Fitting a minibinder to ArdA

The surface that this 78-residue minibinder covered on ArdA, an antirestriction protein from Bacillota, had two main parts. In one, a helix ran into a loop, presenting a tyrosine, a glycine and a leucine among polar neighbors. In the other, strands carried aromatic and acidic side chains.

Target sequence: MVDDMRVYIANLGKYNEGELVGDWFSFPIDEEDVAERIGLNSYYEEYAVHETDNFPIEIGEYISIEELNEMYDMICELPDYITDALDEFVSYYGSLEEVYEYKDEIY

Starting binder: PERYESPEELLAAQLDIKDRATAVVEEHGADSPEARQLAEEFVNAFKEAAEYSPETLGRQNQEARRRVAEFFRRNGLI

Here is the predicted structure of the unmutated complex.
Amino acid sequence: MVDDMRVYIANLGKYNEGELVGDWFSFPIDEEDVAERIGLNSYYEEYAVHETDNFPIEIGEYISIEELNEMYDMICELPDYITDALDEFVSYYGSLEEVYEYKDEIY
Amino acid sequence: PERYESPEELLAAQLDIKDRATAVVEEHGADSPEARQLAEEFVNAFKEAAEYSPETLGRQNQEARRRVAEFFRRNGLI
């Protein structure tokens, strides 16, 4: 599960100009690699997540790469019985952060 | 030359393209000439939508653009 997590990150400026520029990234995501591969720079600063693959919970379209990597780090520390049903645990506890906080107390 | 006169026409066209592409992919496969033609229609509509600001297009149209692009990308067509 964790090894197969991918997100499709789109160059949002290009997208708004009518060009479908983006690519798939595996975790952990290197911000410089993203910028090089999808053309982010001082003119094209903005990006968005337009697809996910094997990501165990829903994420926002405008989530930052930093936030994505933080989620990855938390998910990597969760035992398999939690990650196999992470959406249910997130529903019950309210957030990934709370699931992570209580991971040693879940039976 | 532009084919669509309003954001509402663009939204309807994109949804129609996706519906037709869904049927074509099911019947003829994603690597068929029919599917590739519909992907080109989508790309042209996508480029034409850039004539409008994101604010003018509106949230529903922007959502449709993303979802239809996802469909074609998942099928290897873009």
């Amino acid at each position: 599960m964790v090894d197969d997590m991918r997100v499709y990150i789109a160059n949002l400026g290009k997208y708004n100009e009518g060009e479908l520029v983006g690519d798939w990234f595996s975790f952990p995501i290197d911000e410089e690699d993203v910028a090089e591969r999808i053309g982010l720079n001082s003119y094209y600063e903005e990006y968005a997540v337009h697809e996910t693959d094997n990501f165990p919970i829903e994420i926002g379209e405008y989530i930052s790469i930093e936030e994505l990597n933080e989620m990855y780090d938390m998910i990597c520390e969760l035992p398999d019985y939690i990650t196999d049903a992470l959406d249910e645990f997130v529903s019950y506890y309210g957030s990934l952060e709370e699931v992570y906080e209580y991971k040693d107390e879940i039976y | 030359p532009e084919r669509y006169e309003s954001p509402e026409e663009l939204l309807a066209a994109q949804l129609d393209i996706k519906d037709r592409a869904t049927a074509v992919v099911e019947e003829h496969g994603a690597d068929s000439p029919e599917a590739r033609q519909l992907a080109e229609e989508f790309v042209n509509a996508f480029k034409e939508a850039a004539e409008y600001s994101p604010e003018t297009l509106g949230r529903q149209n922007q959502e449709a653009r993303r979802r239809v692009a996802e469909f074609f990308r998942r099928n290897g067509l873009i």

All structures and outcomes here were computed, and none was checked by experiment.

At the start, the binder's second helix laid F46 and A50 against the target's stretch from Y15 to L20, while its third helix brought R73 and R74 to the target's E51. Each step mutated the best binder so far, called the reference.

Step 1 combined A50→D, R65→S and E70→N. A50 had rested on the target's E17, R65 had hydrogen-bonded to the backbone of its Y15, and E70 had sat near its like-charged E51. Predicted affinity decreased, and the binder could not be placed reliably. An aspartate beside the target's E17 may have been repelled.

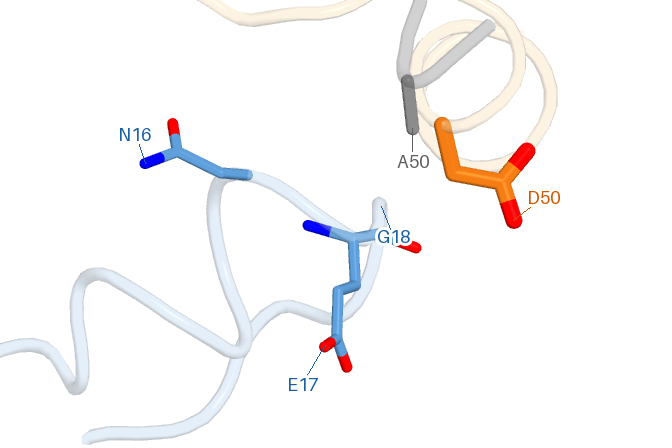
A50→D near the target's N16, E17 and G18, with the old side chain gray, the new one orange and target residues blue. Each close-up shows one of several predicted models, with close polar atoms joined by dashes; only those that persist from model to model count as bonds in the text.

Step 2 made P54→Y, E70→L and R74→Y. The loop residue P54 had grazed the target's N16, and E70 had adjoined its E51, while R74 had a salt bridge to that glutamate and a hydrogen bond to the target's T52 backbone. The predicted loss was large, with no dependable pose. Removing R74's charge was a plausible cause.

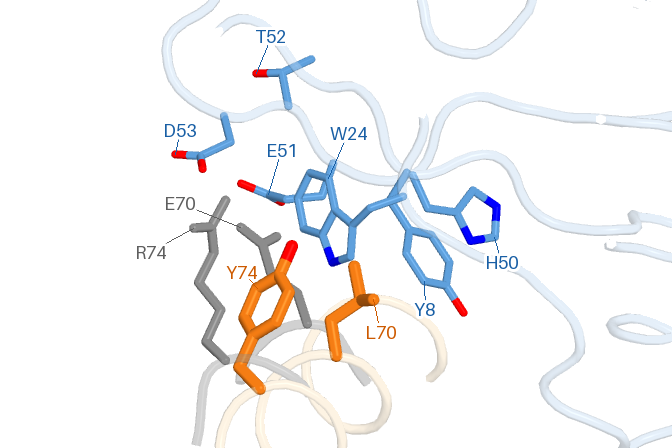
E70→L and R74→Y beside the target's E51, T52 and D53.

Step 3 introduced S6→T in a loop and R36→Q in helix 2, both without steady target contacts. The pair was predicted to be tolerated, and the reference stayed. Neither new residue engaged ArdA, and the binder's R65 stopped packing against the target's Y15 at no evident cost.

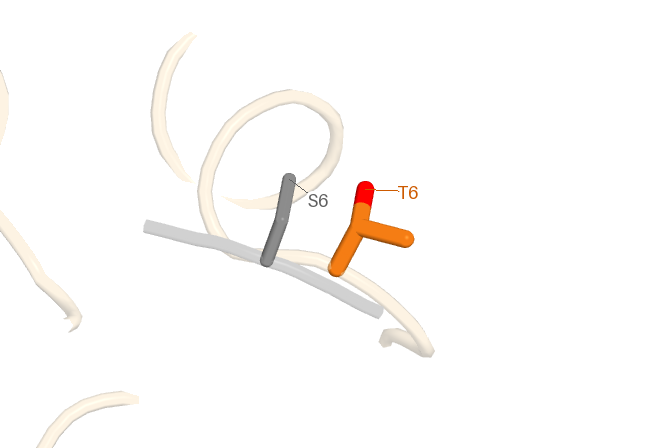
S6→T, with no target residue close enough to draw.

Step 4 tried A50→M, R65→S and R66→E. A50 had touched the target's E17 and both arginines its Y15, with R66 also meeting its H50 and pairing with its E61. By the model, this variant was far less likely to bind. No reliable complex emerged, perhaps partly because reversing R66's charge turned attraction into repulsion.

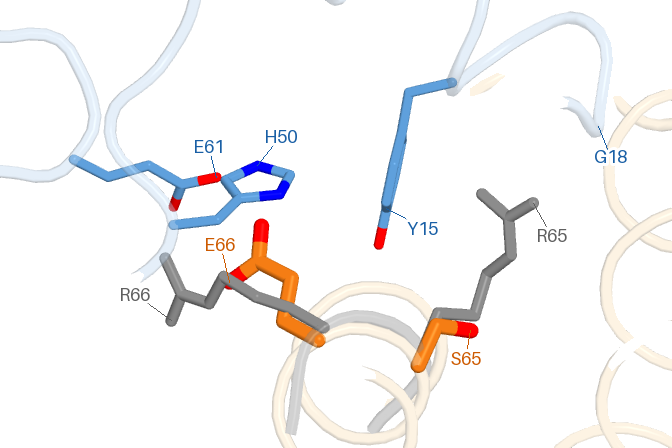
R66→E and R65→S overlaid on the earlier pose, near the target's Y15, H50 and E61.

Step 5 paired E70→H with R73→Q in helix 3. Both old residues had contacted the target's E51, R73 through a salt bridge while also leaning on the target's Y8. The change was computed to be unfavorable and left the pose uncertain. Glutamine cannot form a salt bridge, which may have outweighed any relief from removing E70.

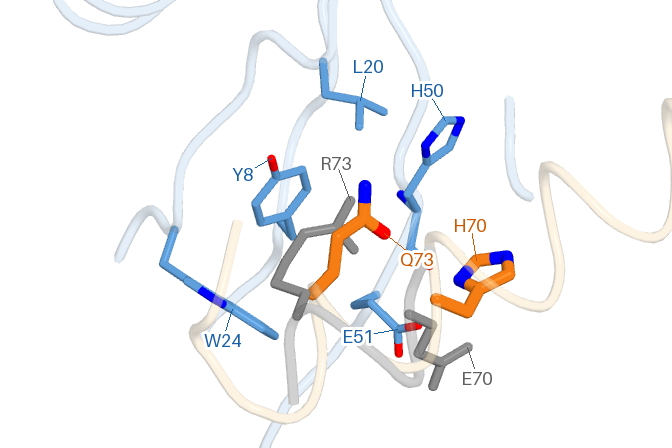
R73→Q and E70→H by the target's Y8, W24 and E51.

Step 6 brought F46→I, P54→L and E70→R. F46 had spread across the target's Y15, G18, E19 and L20, with P54 near its N16 and E70 against its E51. A predicted loss followed, without a trustworthy pose. Branched isoleucine probably could not cover the same surface as a flat aromatic ring.

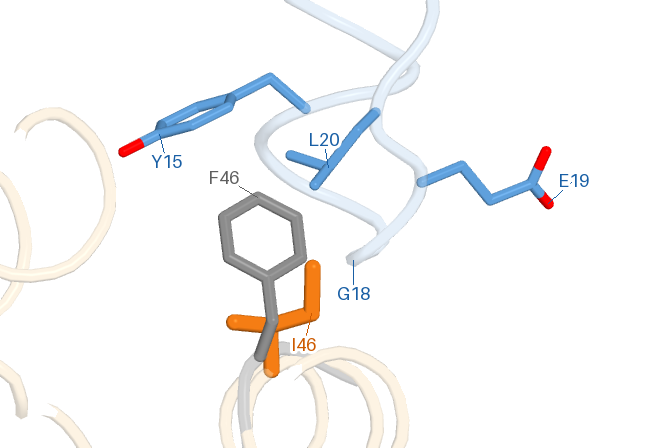
F46→I against the target's Y15, G18, E19 and L20.

Step 7 made F46→E, R66→K and I78→V. F46 and R66 had both contacted the target's Y15, and the terminal I78 had brushed its L20. Predicted affinity decreased sharply, and no placement was convincing. A likely problem was putting an acid where a ring had packed, next to the target's acidic E19.

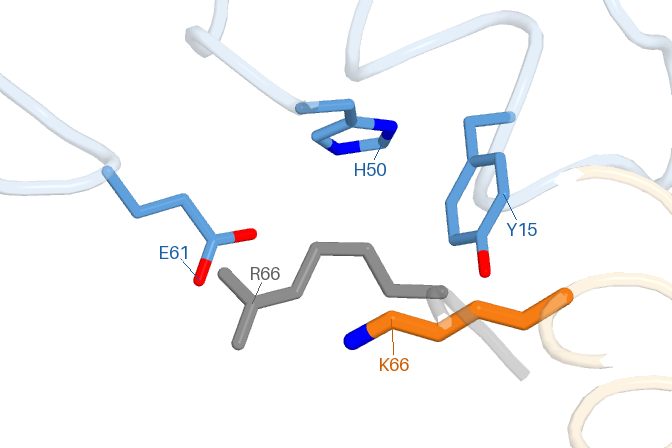
R66→K near the target's Y15, H50 and E61.

Step 8 tested E40→A in helix 2 and N75→R in helix 3, neither previously in steady contact with ArdA. Predicted affinity was essentially unchanged, and the reference was kept. The replacements also found no lasting partners, suggesting that extra positive charge did little away from the interface.

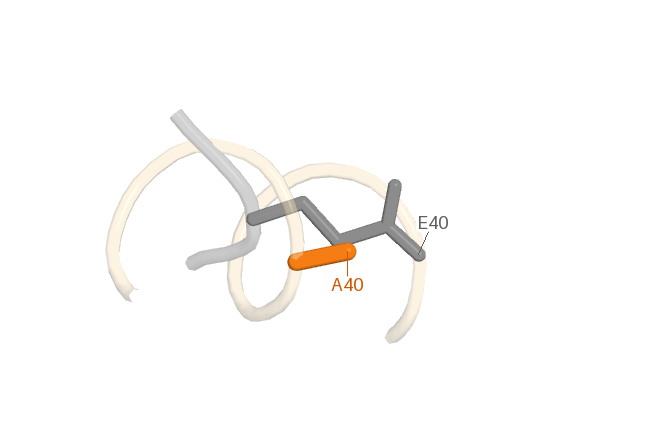
E40→A, with no target residue near enough to show.

Step 9 combined F46→I, K47→A and P54→L. Beside F46's broad contact, K47 had lightly touched the target's G18, and P54 its N16. The set was predicted to be severely damaging and gave no credible pose. It shared two mutations with step 6, so the steeper loss might have reflected losing K47, retaining E70, or both.

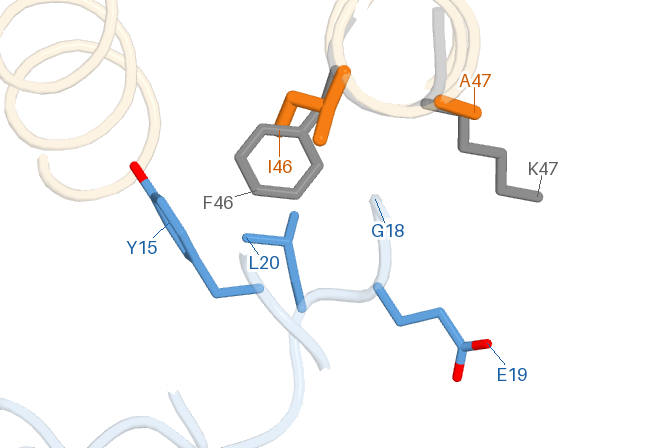
F46→I and K47→A overlaid on the earlier pose, by the target's Y15, G18, E19 and L20.

Step 10 made F46→L, R65→K and E70→D. The first two positions had packed against the target's Y15, and the third against its E51. The model judged binding less likely and settled on no clear pose. Each side chain kept its chemical class, so shape and reach apparently mattered too.

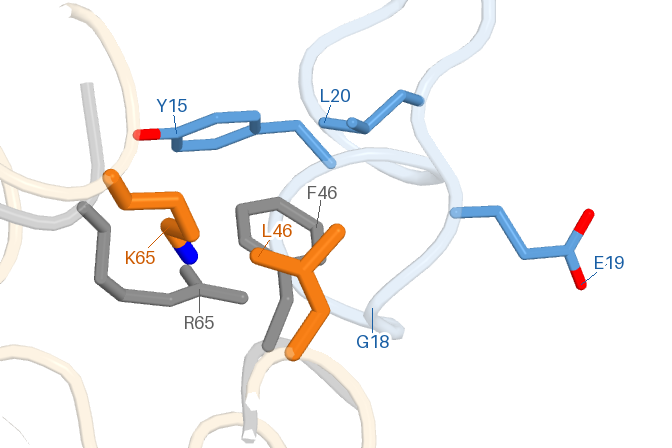
F46→L and R65→K around the target's Y15, G18 and L20.

Step 11 joined A50→V, at the contact with the target's E17, to R74→P, at the contact with its E51 and T52. The result was a large predicted loss, with no reliable contacts to inspect. Proline removed the charge needed for the salt bridge and may also have distorted helix 3.

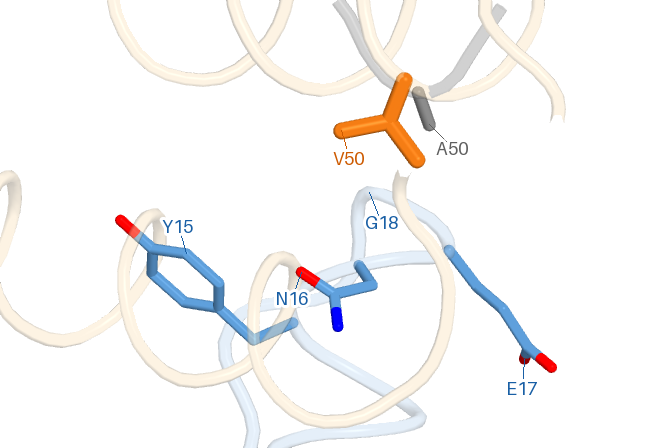
A50→V overlaid on the earlier pose, near the target's N16, E17 and G18.

Step 12 altered helix 2 with F42→Y, K47→E and A50→R. F42 had skimmed the target's L20 and K47 its G18, while A50 had sat on its E17. This was computed to be strongly unfavorable, and the pose was unresolved. The new glutamate may have repelled the target's acidic E17 and E19, or arginine may have crowded the site.

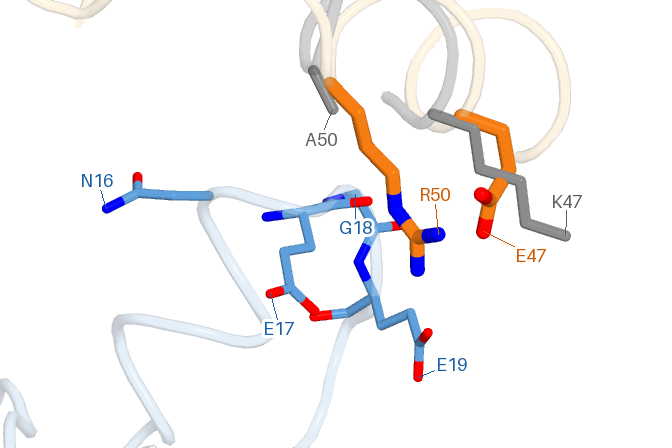
A50→R and K47→E overlaid on the earlier pose, beside the target's E17, G18 and E19.

Step 13 tried R66→D, E70→Q and I78→M. R66 had paired with the target's E61, E70 had adjoined its E51, and I78 had just reached its L20. Predicted affinity decreased steeply, leaving no dependable structure. As in step 4, an acid replacing R66 could have repelled its former partner.

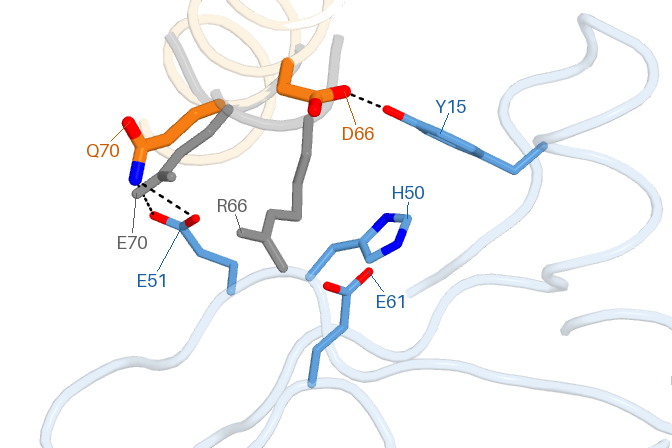
R66→D and E70→Q near the target's H50, E51 and E61.

Step 14 paired E70→R with I78→V. E70 had held a negative charge close to the target's E51, and I78 had made only glancing contact with its L20. Predicted affinity increased, and this variant became the reference. R70 packed against the target's E51, V78 and F42 both settled onto its L20, and R74 gained a salt bridge to its D53. Relieved repulsion and closer hydrophobic packing could both have contributed. Each mutation had appeared in a losing variant, in steps 6 and 7, where replacing F46 may have masked any benefit.

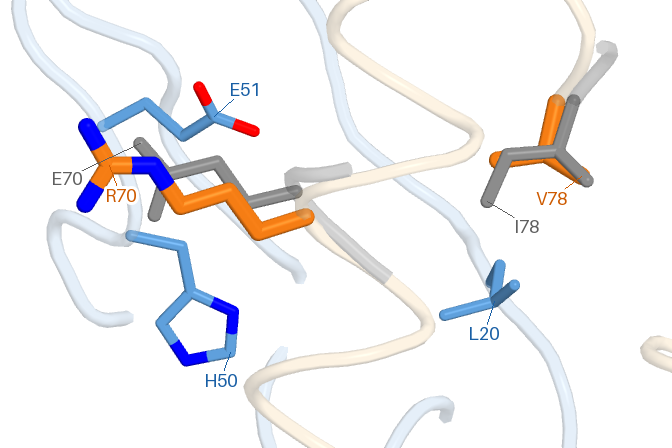
E70→R and I78→V with the target's L20, H50 and E51.

Step 15 added Q37→R, V43→Q and A50→I in helix 2. Only A50 had a steady contact, with the target's E17. The predicted gain was large, and all three were carried into the new reference. I50 kept that contact, Q43 grazed the target's L20, and R37 found no steady partner. The binder's K47 gained a hydrogen bond to the target's E17 backbone and a salt bridge to its E19, and R73's backbone hydrogen-bonded to the target's W24. Meanwhile, R66 lost its packing on the target's H50 and its salt bridge to E61. The bulkier isoleucine may have reseated the helix, though no variant isolated its effect.

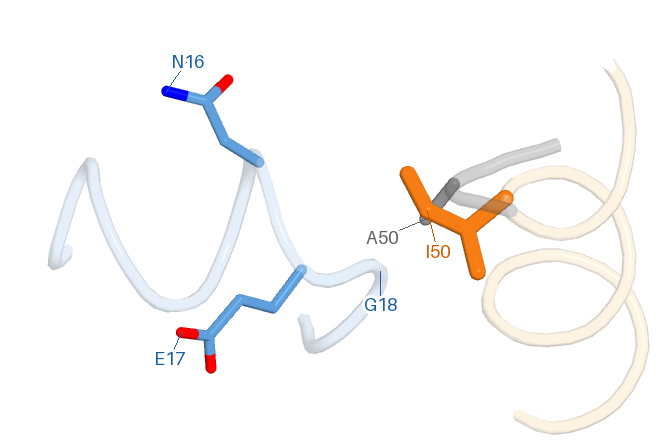
A50→I beside the target's N16, E17 and G18.

Step 16 made F46→L, I50→V and R66→H. F46 had covered the target's Y15, G18 and L20, I50 had rested on its E17, and R66 now only brushed its Y15. Binding became far less likely by the model, with no secure pose. Trimming two neighboring hydrophobic side chains probably loosened helix 2's fit.

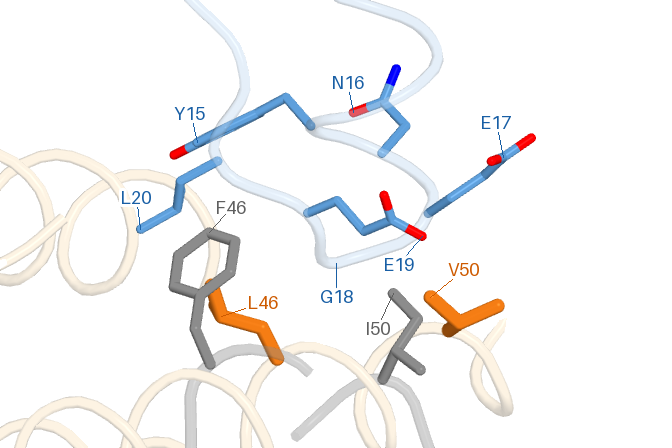
F46→L and I50→V along the target's Y15 to L20.

Step 17 combined F46→P, R65→W and V78→L. F46 and V78 had shared the target's L20, while R65 had lightly touched its Y15. These mutations were predicted to be highly damaging, and the binder's position was uncertain. Proline removed the aromatic contact and likely disturbed helix 2.

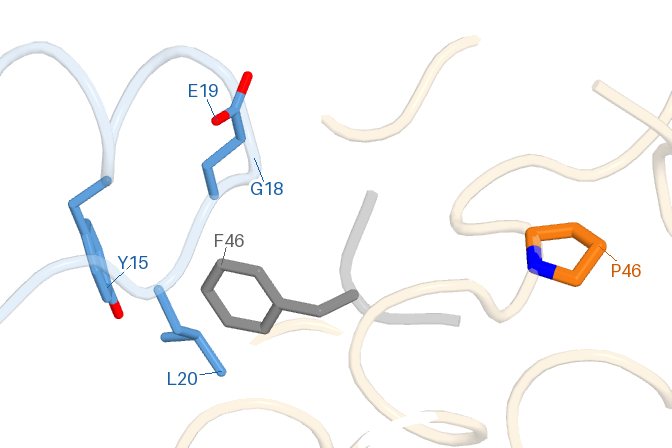
F46→P overlaid on the earlier pose, by the target's Y15, G18, E19 and L20.

The best design was the one from step 15, carrying Q37→R, V43→Q, A50→I, E70→R and I78→V. It had a confidently modelled interface and a large predicted gain over the start.

Final binder: PERYESPEELLAAQLDIKDRATAVVEEHGADSPEARRLAEEFQNAFKEAIEYSPETLGRQNQEARRRVARFFRRNGLV

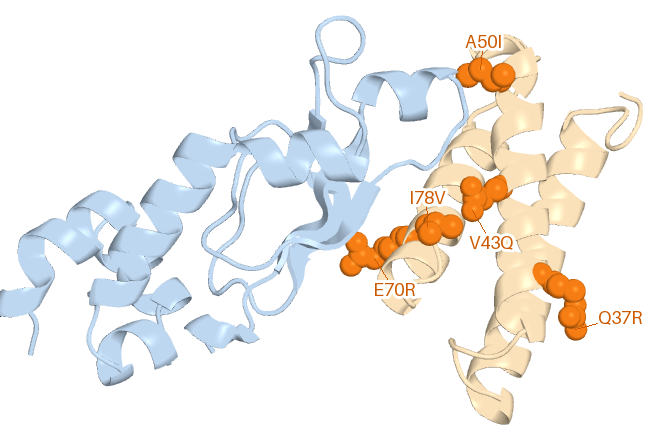
The final complex, with the target pale blue, the binder pale orange and side chains that differ from the start as orange spheres.

Against ArdA's helix and loop, the predictions favored a binder with an aromatic ring at 46, isoleucine at 50 and lysine at 47 to pair with the target's E19. They also favored hydrophobic side chains, here F42, A69 and V78, around the target's L20. Against the strands, they favored arginines at 70, 73 and 74, all forming salt bridges with the target's E51 in the final design, with R74 also reaching its D53. Because mutations came in groups, these individual preferences remained inferences. The predictions argued against replacing F46, removing R73 or R74, putting proline in the contacting helices, or facing this acidic surface with more acids.